# Editing a minibinder against a cyclic nucleotide-binding domain protein

The site on this target, a cyclic nucleotide-binding domain-containing protein from candidate phyla bacteria, posed a problem of mixed chemistry. Its largely helical surface set greasy side chains among arginines, lysines and glutamates, so a binder had to cover nonpolar patches while leaving nearby charges either paired or wet.

Target sequence: MSRPIGEVPTRTFNPGDVIFKEGDDAKSEAFLVHQGKVEIRKNLGGEEKLLRELSQGMLLGEFALFRNIPRSATAIAADAVTLMVIPANRLDAMVRTNPALAMAIIKDLVSRMLAAEDRAREAEERARKAEGGGAAKGSA

Starting binder, 84 residues: MNKKELSEFAAEVLNEIKKVIQPFLHRIKEAAILDGSEEPPLLEDVEEAKRMIAEKIKKKLDKYGKNFPEFKEMFEEEFKEVFQ

A model of the two together, with the target as the first chain:
């Protein structure tokens, strides 16, 4: 009888297994990669493209912890994968007994906010440059 | 170090971040795993969220950070752009 991983809901996958597909109901579930590698793929121009690779300690589908929207990409096991399952309604209890989980989620959220700021700053800069050109357009 | 206190501190920080982010989720989702296909958020909204998060994290670190110096250092290293 092995120790405590059995107390945390887990799912296992063989190489090549689909964990979830783009468009699937997220069921308010996110995952932490406990073991293995996960590929995030999206169909772009009729070809499935690798967007990201996730490994041990990284989060998958974490947006579902805030809002239940369809999965935006396909997740595929690149090798033998074990995921810790994180239902949104269990998040608070899980993080209070697992500070590493809390820290992983915090790091992910801050990283996403910083990326959103970078994109917003770039969009504002493009708009400012277009305003200069747009003013010329409006006067021409 | 008291593992229980660390877990409770981390959970409180996470809850404060969630409270700040929740109203902006439709504006921040492009930074998520959804990638680039969504219109970027307004800079004003992201800057407000960033400021609010920085204030709440700084308050927690000022209050509890002496008890968790390794945790404080990790936060400052990982999130230094938030605390500028």

All structures and outcomes here came from a structure prediction model, and real binding may differ. Each mutant was built on, and compared with, the best design so far, called the reference. Target residues are labelled as such; all others belong to the binder.

1. V46G scored below the reference. In helix 3, the valine had rested against target E117, and the mutant could not be placed reliably. Glycine removes that nonpolar surface and tends to loosen helices, either of which may have mattered.

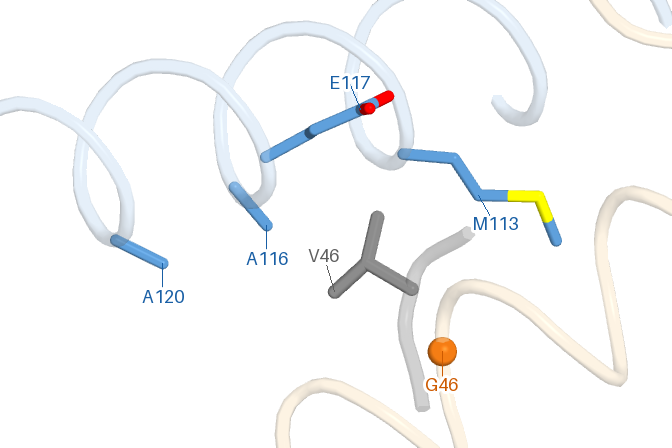
V46G near target M113, A116, E117 and A120, with the old side chain in gray, the new residue in orange and target residues in blue. Each close-up shows one of several predicted models, with close polar atoms joined by dashes; only those that persist from model to model count as bonds in the text.

2. L14R was predicted to be damaging. The helix 1 leucine had nestled among target V95, I105 and I106, whereas arginine yielded no dependable complex. A long, charged side chain probably suited this greasy patch less well than leucine.

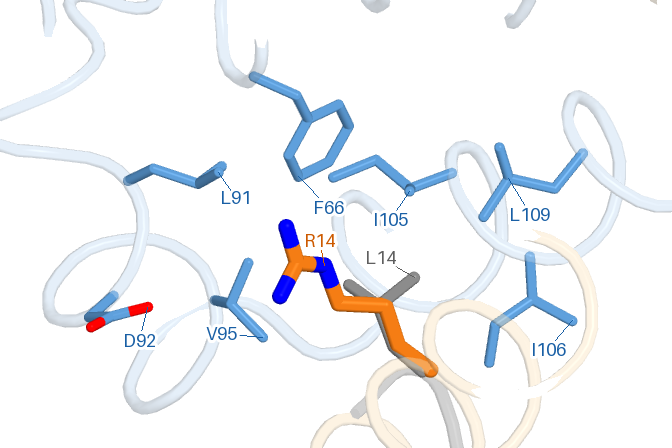
L14R amid target L91, V95, I105 and I106.

3. A31P outperformed the reference by a wide margin in silico and was carried forward. This loop position moved from target A116 to target K42 and S72, and D35 also reached target K42. Meanwhile K18 left target L91, and F75 left target I106. The gain plausibly came from the loop engaging a different patch.

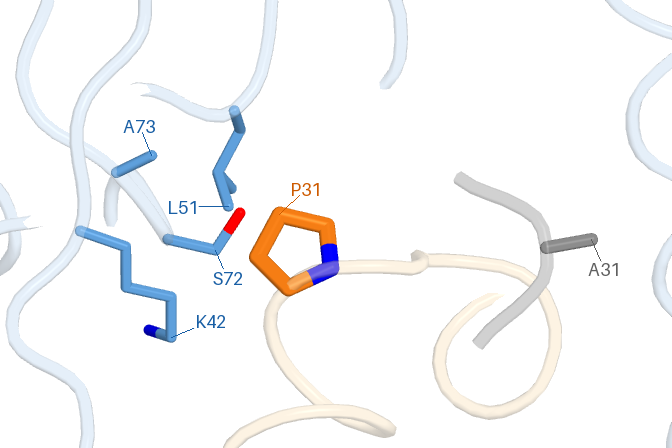
A31P beside target K42, L51, S72 and A73, with the old binder laid onto the new pose.

4. I21R+L34V was a far poorer predicted binder. I21 in helix 1 had covered target F66 and L109, and loop residue L34 had met target L44 and L51. The mutant's placement was uncertain. Adding charge at one nonpolar patch or shortening the reach to the other could each have been responsible.

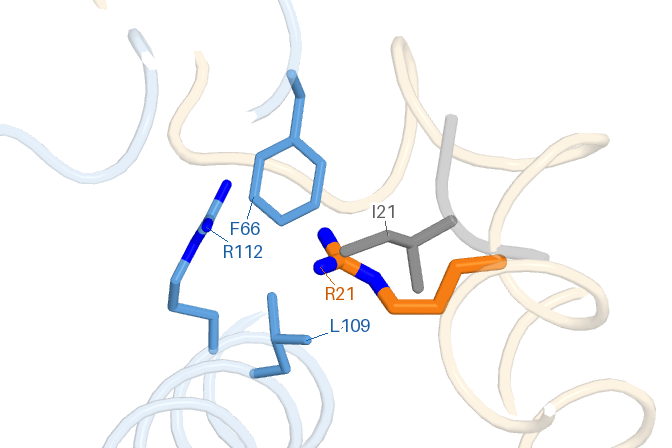
I21R near target F66, L109 and R112.

5. V46N scored far below the reference. Valine's contact with target E117 gave way to an unreliable pose. Asparagine is close to valine in size but polar, so this result and the glycine one together suggested a need for nonpolar bulk.

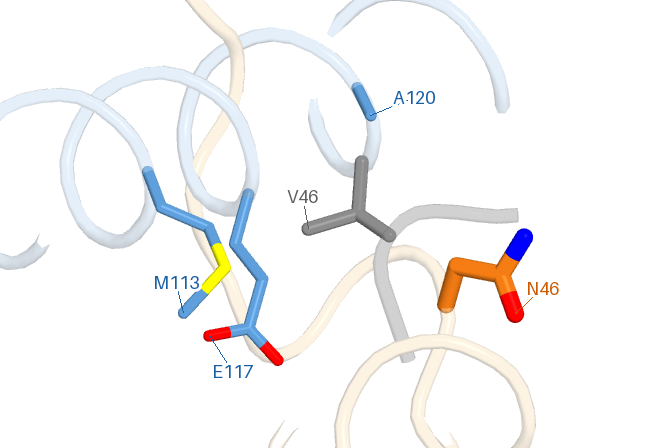
V46N near target M113, E117 and A120, with the mutant laid onto the earlier design's pose.

6. P40A was predicted to be severely damaging. The loop proline had leaned on target R119, while alanine only grazed target R119 and A123, although V46 gained target A116. The ring may have supplied both packing surface and a constraint on the loop's shape.

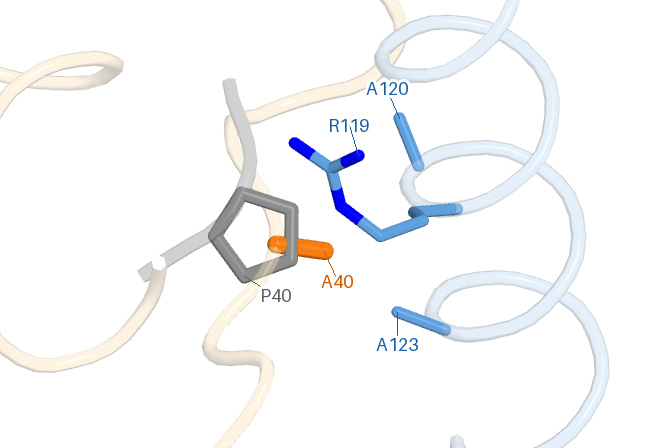
P40A beside target R119, A120 and A123.

7. L14M+L43W badly underperformed in silico. L14 had contacted target L91, I105 and I106, and L43 in helix 3 had lain across target A120, R121 and E124. No trustworthy complex emerged. Tryptophan may have been too bulky, or flexible methionine a looser fit, but the pair could not separate these explanations.

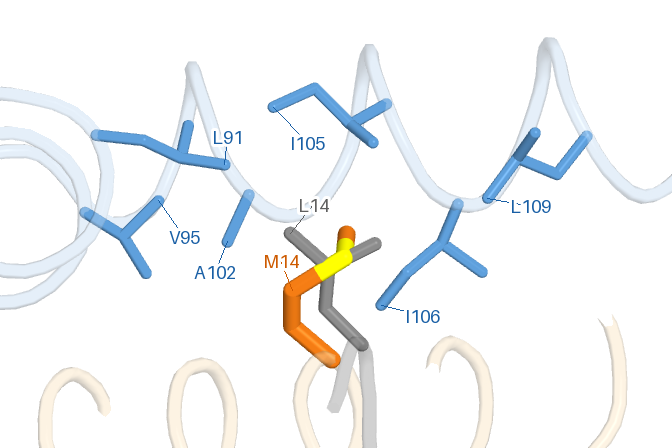
L14M among target L91, V95, I105 and I106.

8. S7A+L25I was a better predicted binder and became the reference. In helix 1, alanine gave up serine's hydrogen bond to the backbone of target R96, stayed against that residue and added target P99. In helix 2, isoleucine kept target F63 and F66 but dropped target R67. Alanine's preference for helices or isoleucine's fit against the rings might have helped; neither edit was tested alone.

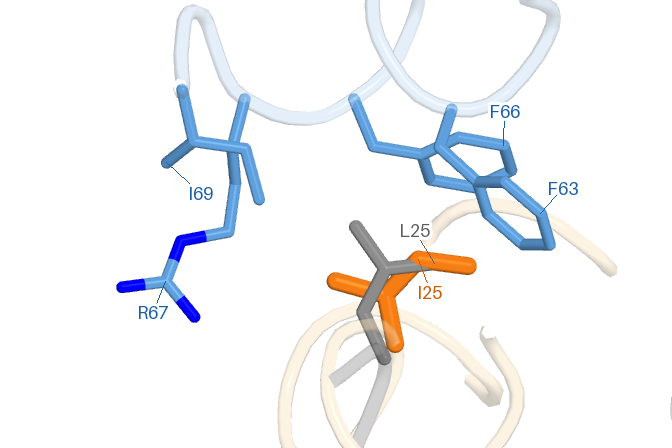
L25I beside target F63, F66, R67 and I69.

9. Q22F+K29L was predicted to be tolerated, leaving the reference unchanged. Position 22 in helix 1 contacted target F66 both before and after. In helix 2, lysine had met target F63 and I69, whereas leucine met target E62, F63, F66 and R112. Other contacts shifted, with K18 gaining a hydrogen bond to the backbone of target L65 and P31 losing target K42. Gains and losses may have cancelled.

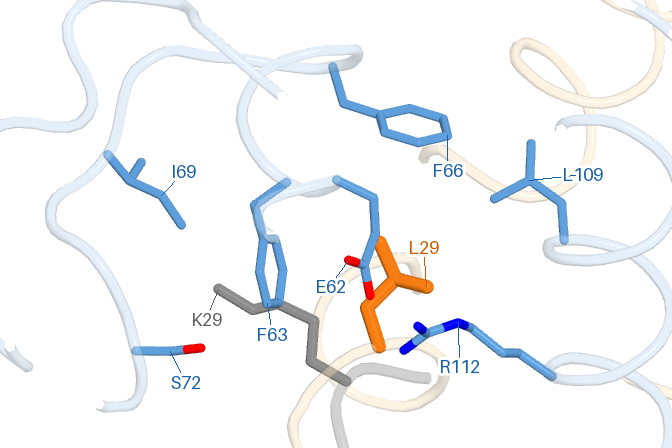
K29L near target E62, F63, F66, I69 and R112.

10. D35S scored far below the reference. The loop aspartate had formed a salt bridge with target K42, despite lying near the like-charged target E22. Serine held no lasting contact, and P31 lost target K42 and L51. The aspartate therefore seemed to help position the loop, and a new salt bridge from E30 to target R112 did not compensate.

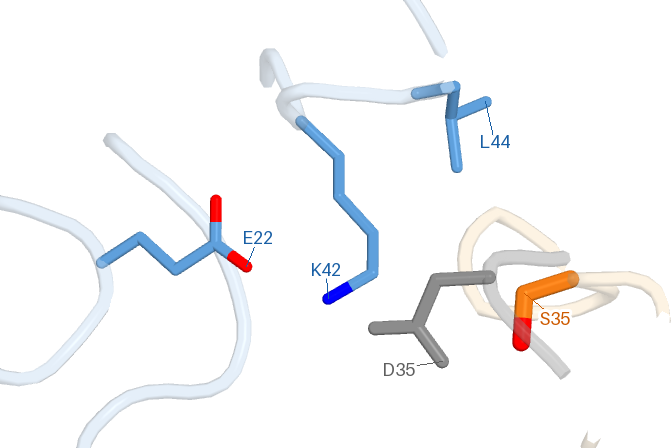
D35S near target E22, K42 and L44.

11. L43S+F79M was predicted to be strongly damaging. L43 had spanned target A120, R121 and E124, while F79, in the loop after helix 4, had covered target M103, I106, K107 and V110. Both edits reduced nonpolar bulk, a plausible cause, but the pose was too uncertain to reveal new contacts.

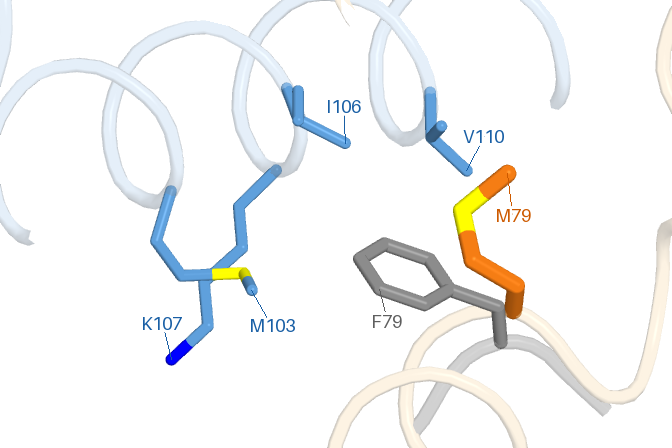
F79M beside target M103, I106, K107 and V110.

12. A49P+F79W made a much poorer predicted binder. A49 had only brushed target M113, whereas F79 had occupied the patch around target I106 and V110. The mutant found no convincing placement. Proline could have disrupted helix 3, so the loss could not be pinned on the larger ring.

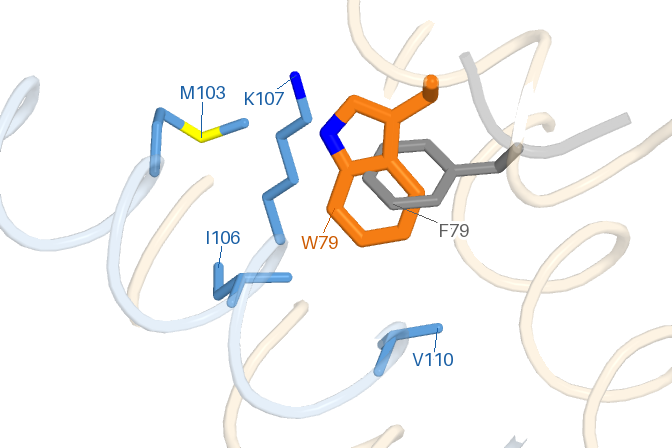
F79W beside target M103, I106, K107 and V110.

13. P31E scored about level with the reference and was not kept. Glutamate retained the loop's contacts with target K42, L51 and S72, lost target A73 and formed a salt bridge with target R52. Reaching this patch apparently mattered more than the proline ring itself.

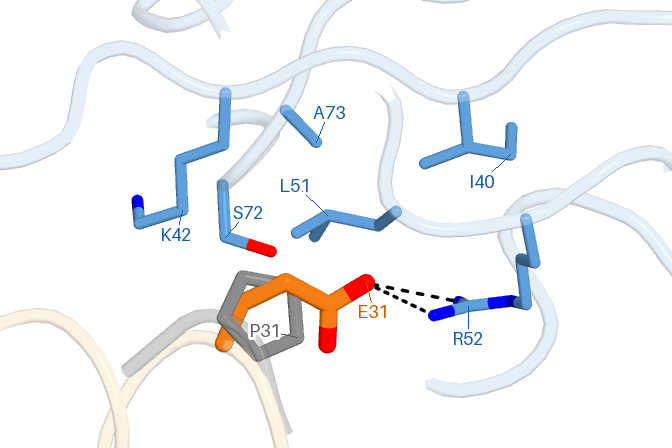
P31E among target K42, L51, R52, S72 and A73.

14. E8D+L14Y underperformed in silico. In helix 1, E8 had skimmed target R96, and the shorter aspartate made no persistent contact. Tyrosine kept leucine's partners, target L91, I105 and I106, and added target V95 plus a hydrogen bond to target D92. These richer contacts did not explain the decline; crowding by tyrosine or aspartate's low helix propensity might.

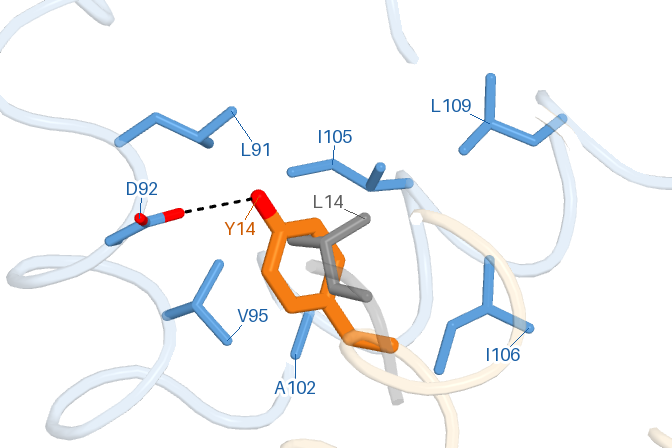
L14Y amid target L91, D92, V95, I105 and I106.

15. K18I+K50H was predicted to be advantageous, and both edits were carried forward. In helix 1, isoleucine kept target F66 and released target L91. In helix 3, histidine stayed against target M113 and L114 but lost lysine's salt bridge to target E117. Elsewhere, P40 gained target A120 and M74 gained target M103 and K107, while P31 lost target K42 and L51. Less charge beside nonpolar surfaces may have helped, though neither edit could be credited alone.

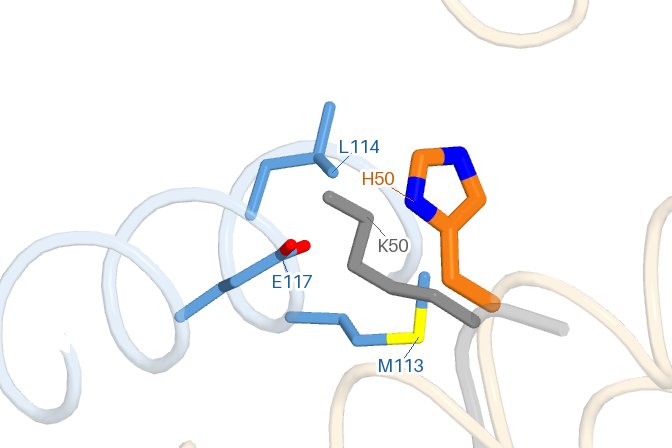
K50H beside target M113, L114 and E117.

16. L6F+D35S scored far below the reference. In helix 1, phenylalanine met target P99 and M103, just as leucine had. D35 had by now only a faint contact with target K42, and serine had no steady one. L34 lost target L51 and M74 lost target M103 and K107, although P31 and F79 gained contacts. Its earlier result made D35S a suspect, without clearing L6F.

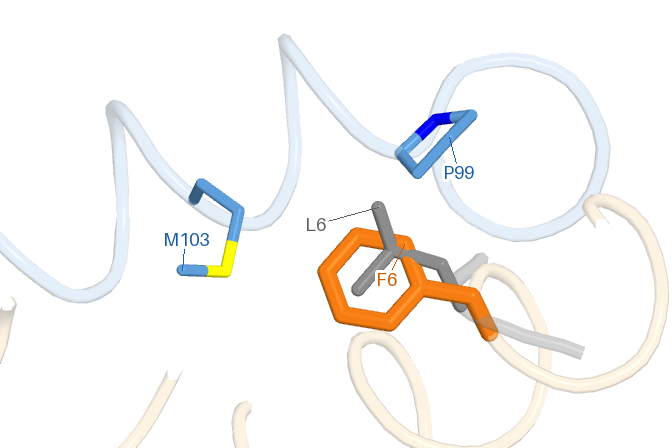
L6F beside target P99 and M103.

17. Q22K+H26D was predicted to be tolerated, and the reference stayed as it was. Lysine in helix 1 lost glutamine's glancing contacts with target F66 and R67. Aspartate in helix 2 exchanged histidine's light touch on target F63 for a salt bridge with target R67. Such a pair, if exposed, may gain little over interacting with water.

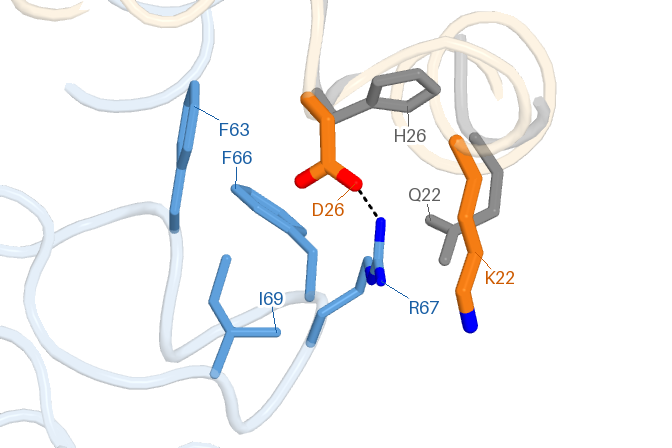
Q22K+H26D near target F63, F66, R67 and I69.

The best design overall carried S7A+K18I+L25I+A31P+K50H. It was a far better predicted binder than the starting design, with a confidently modelled interface.

Final sequence: MNKKELAEFAAEVLNEIIKVIQPFIHRIKEPAILDGSEEPPLLEDVEEAHRMIAEKIKKKLDKYGKNFPEFKEMFEEEFKEVFQ

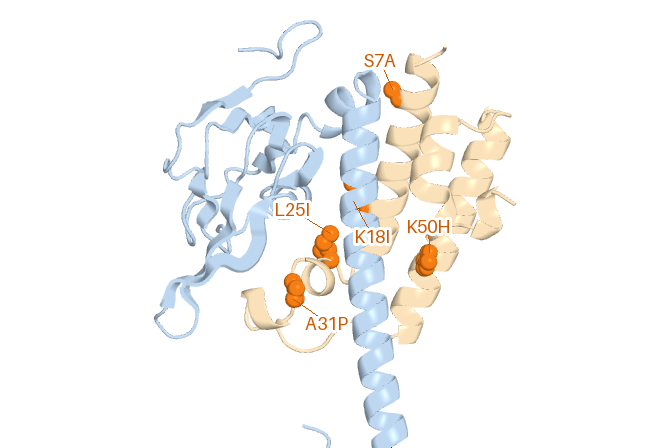
The whole final complex, with the target in pale blue, the binder in pale orange and side chains that differ from the start as orange spheres.

The predictions favored a broad nonpolar face against the target's helices. L6, A7, L14, I17 and I21 followed the stretch from target R96 to L109, while I18 and I25 covered the aromatic patch of target F63 and F66. F71, M74, F75 and F79 lined target M103 to V110, and P40, L43, V46 and H50 continued along target M113 to E124.

Single edits gave the clearest preferences: leucine over arginine at binder position 14, proline or glutamate over alanine at 31, aspartate over serine at 35, proline over alanine at 40, and valine over glycine or asparagine at 46. Paired edits supported, less directly, alanine at 7, isoleucine at 18 and 25, histidine at 50, and keeping I21, L34, L43 and F79. The predictions argued against putting charge on greasy patches, trimming packed side chains and, more tentatively, placing proline within helix 3. An added salt bridge or hydrogen bond was no guarantee of a better predicted binder.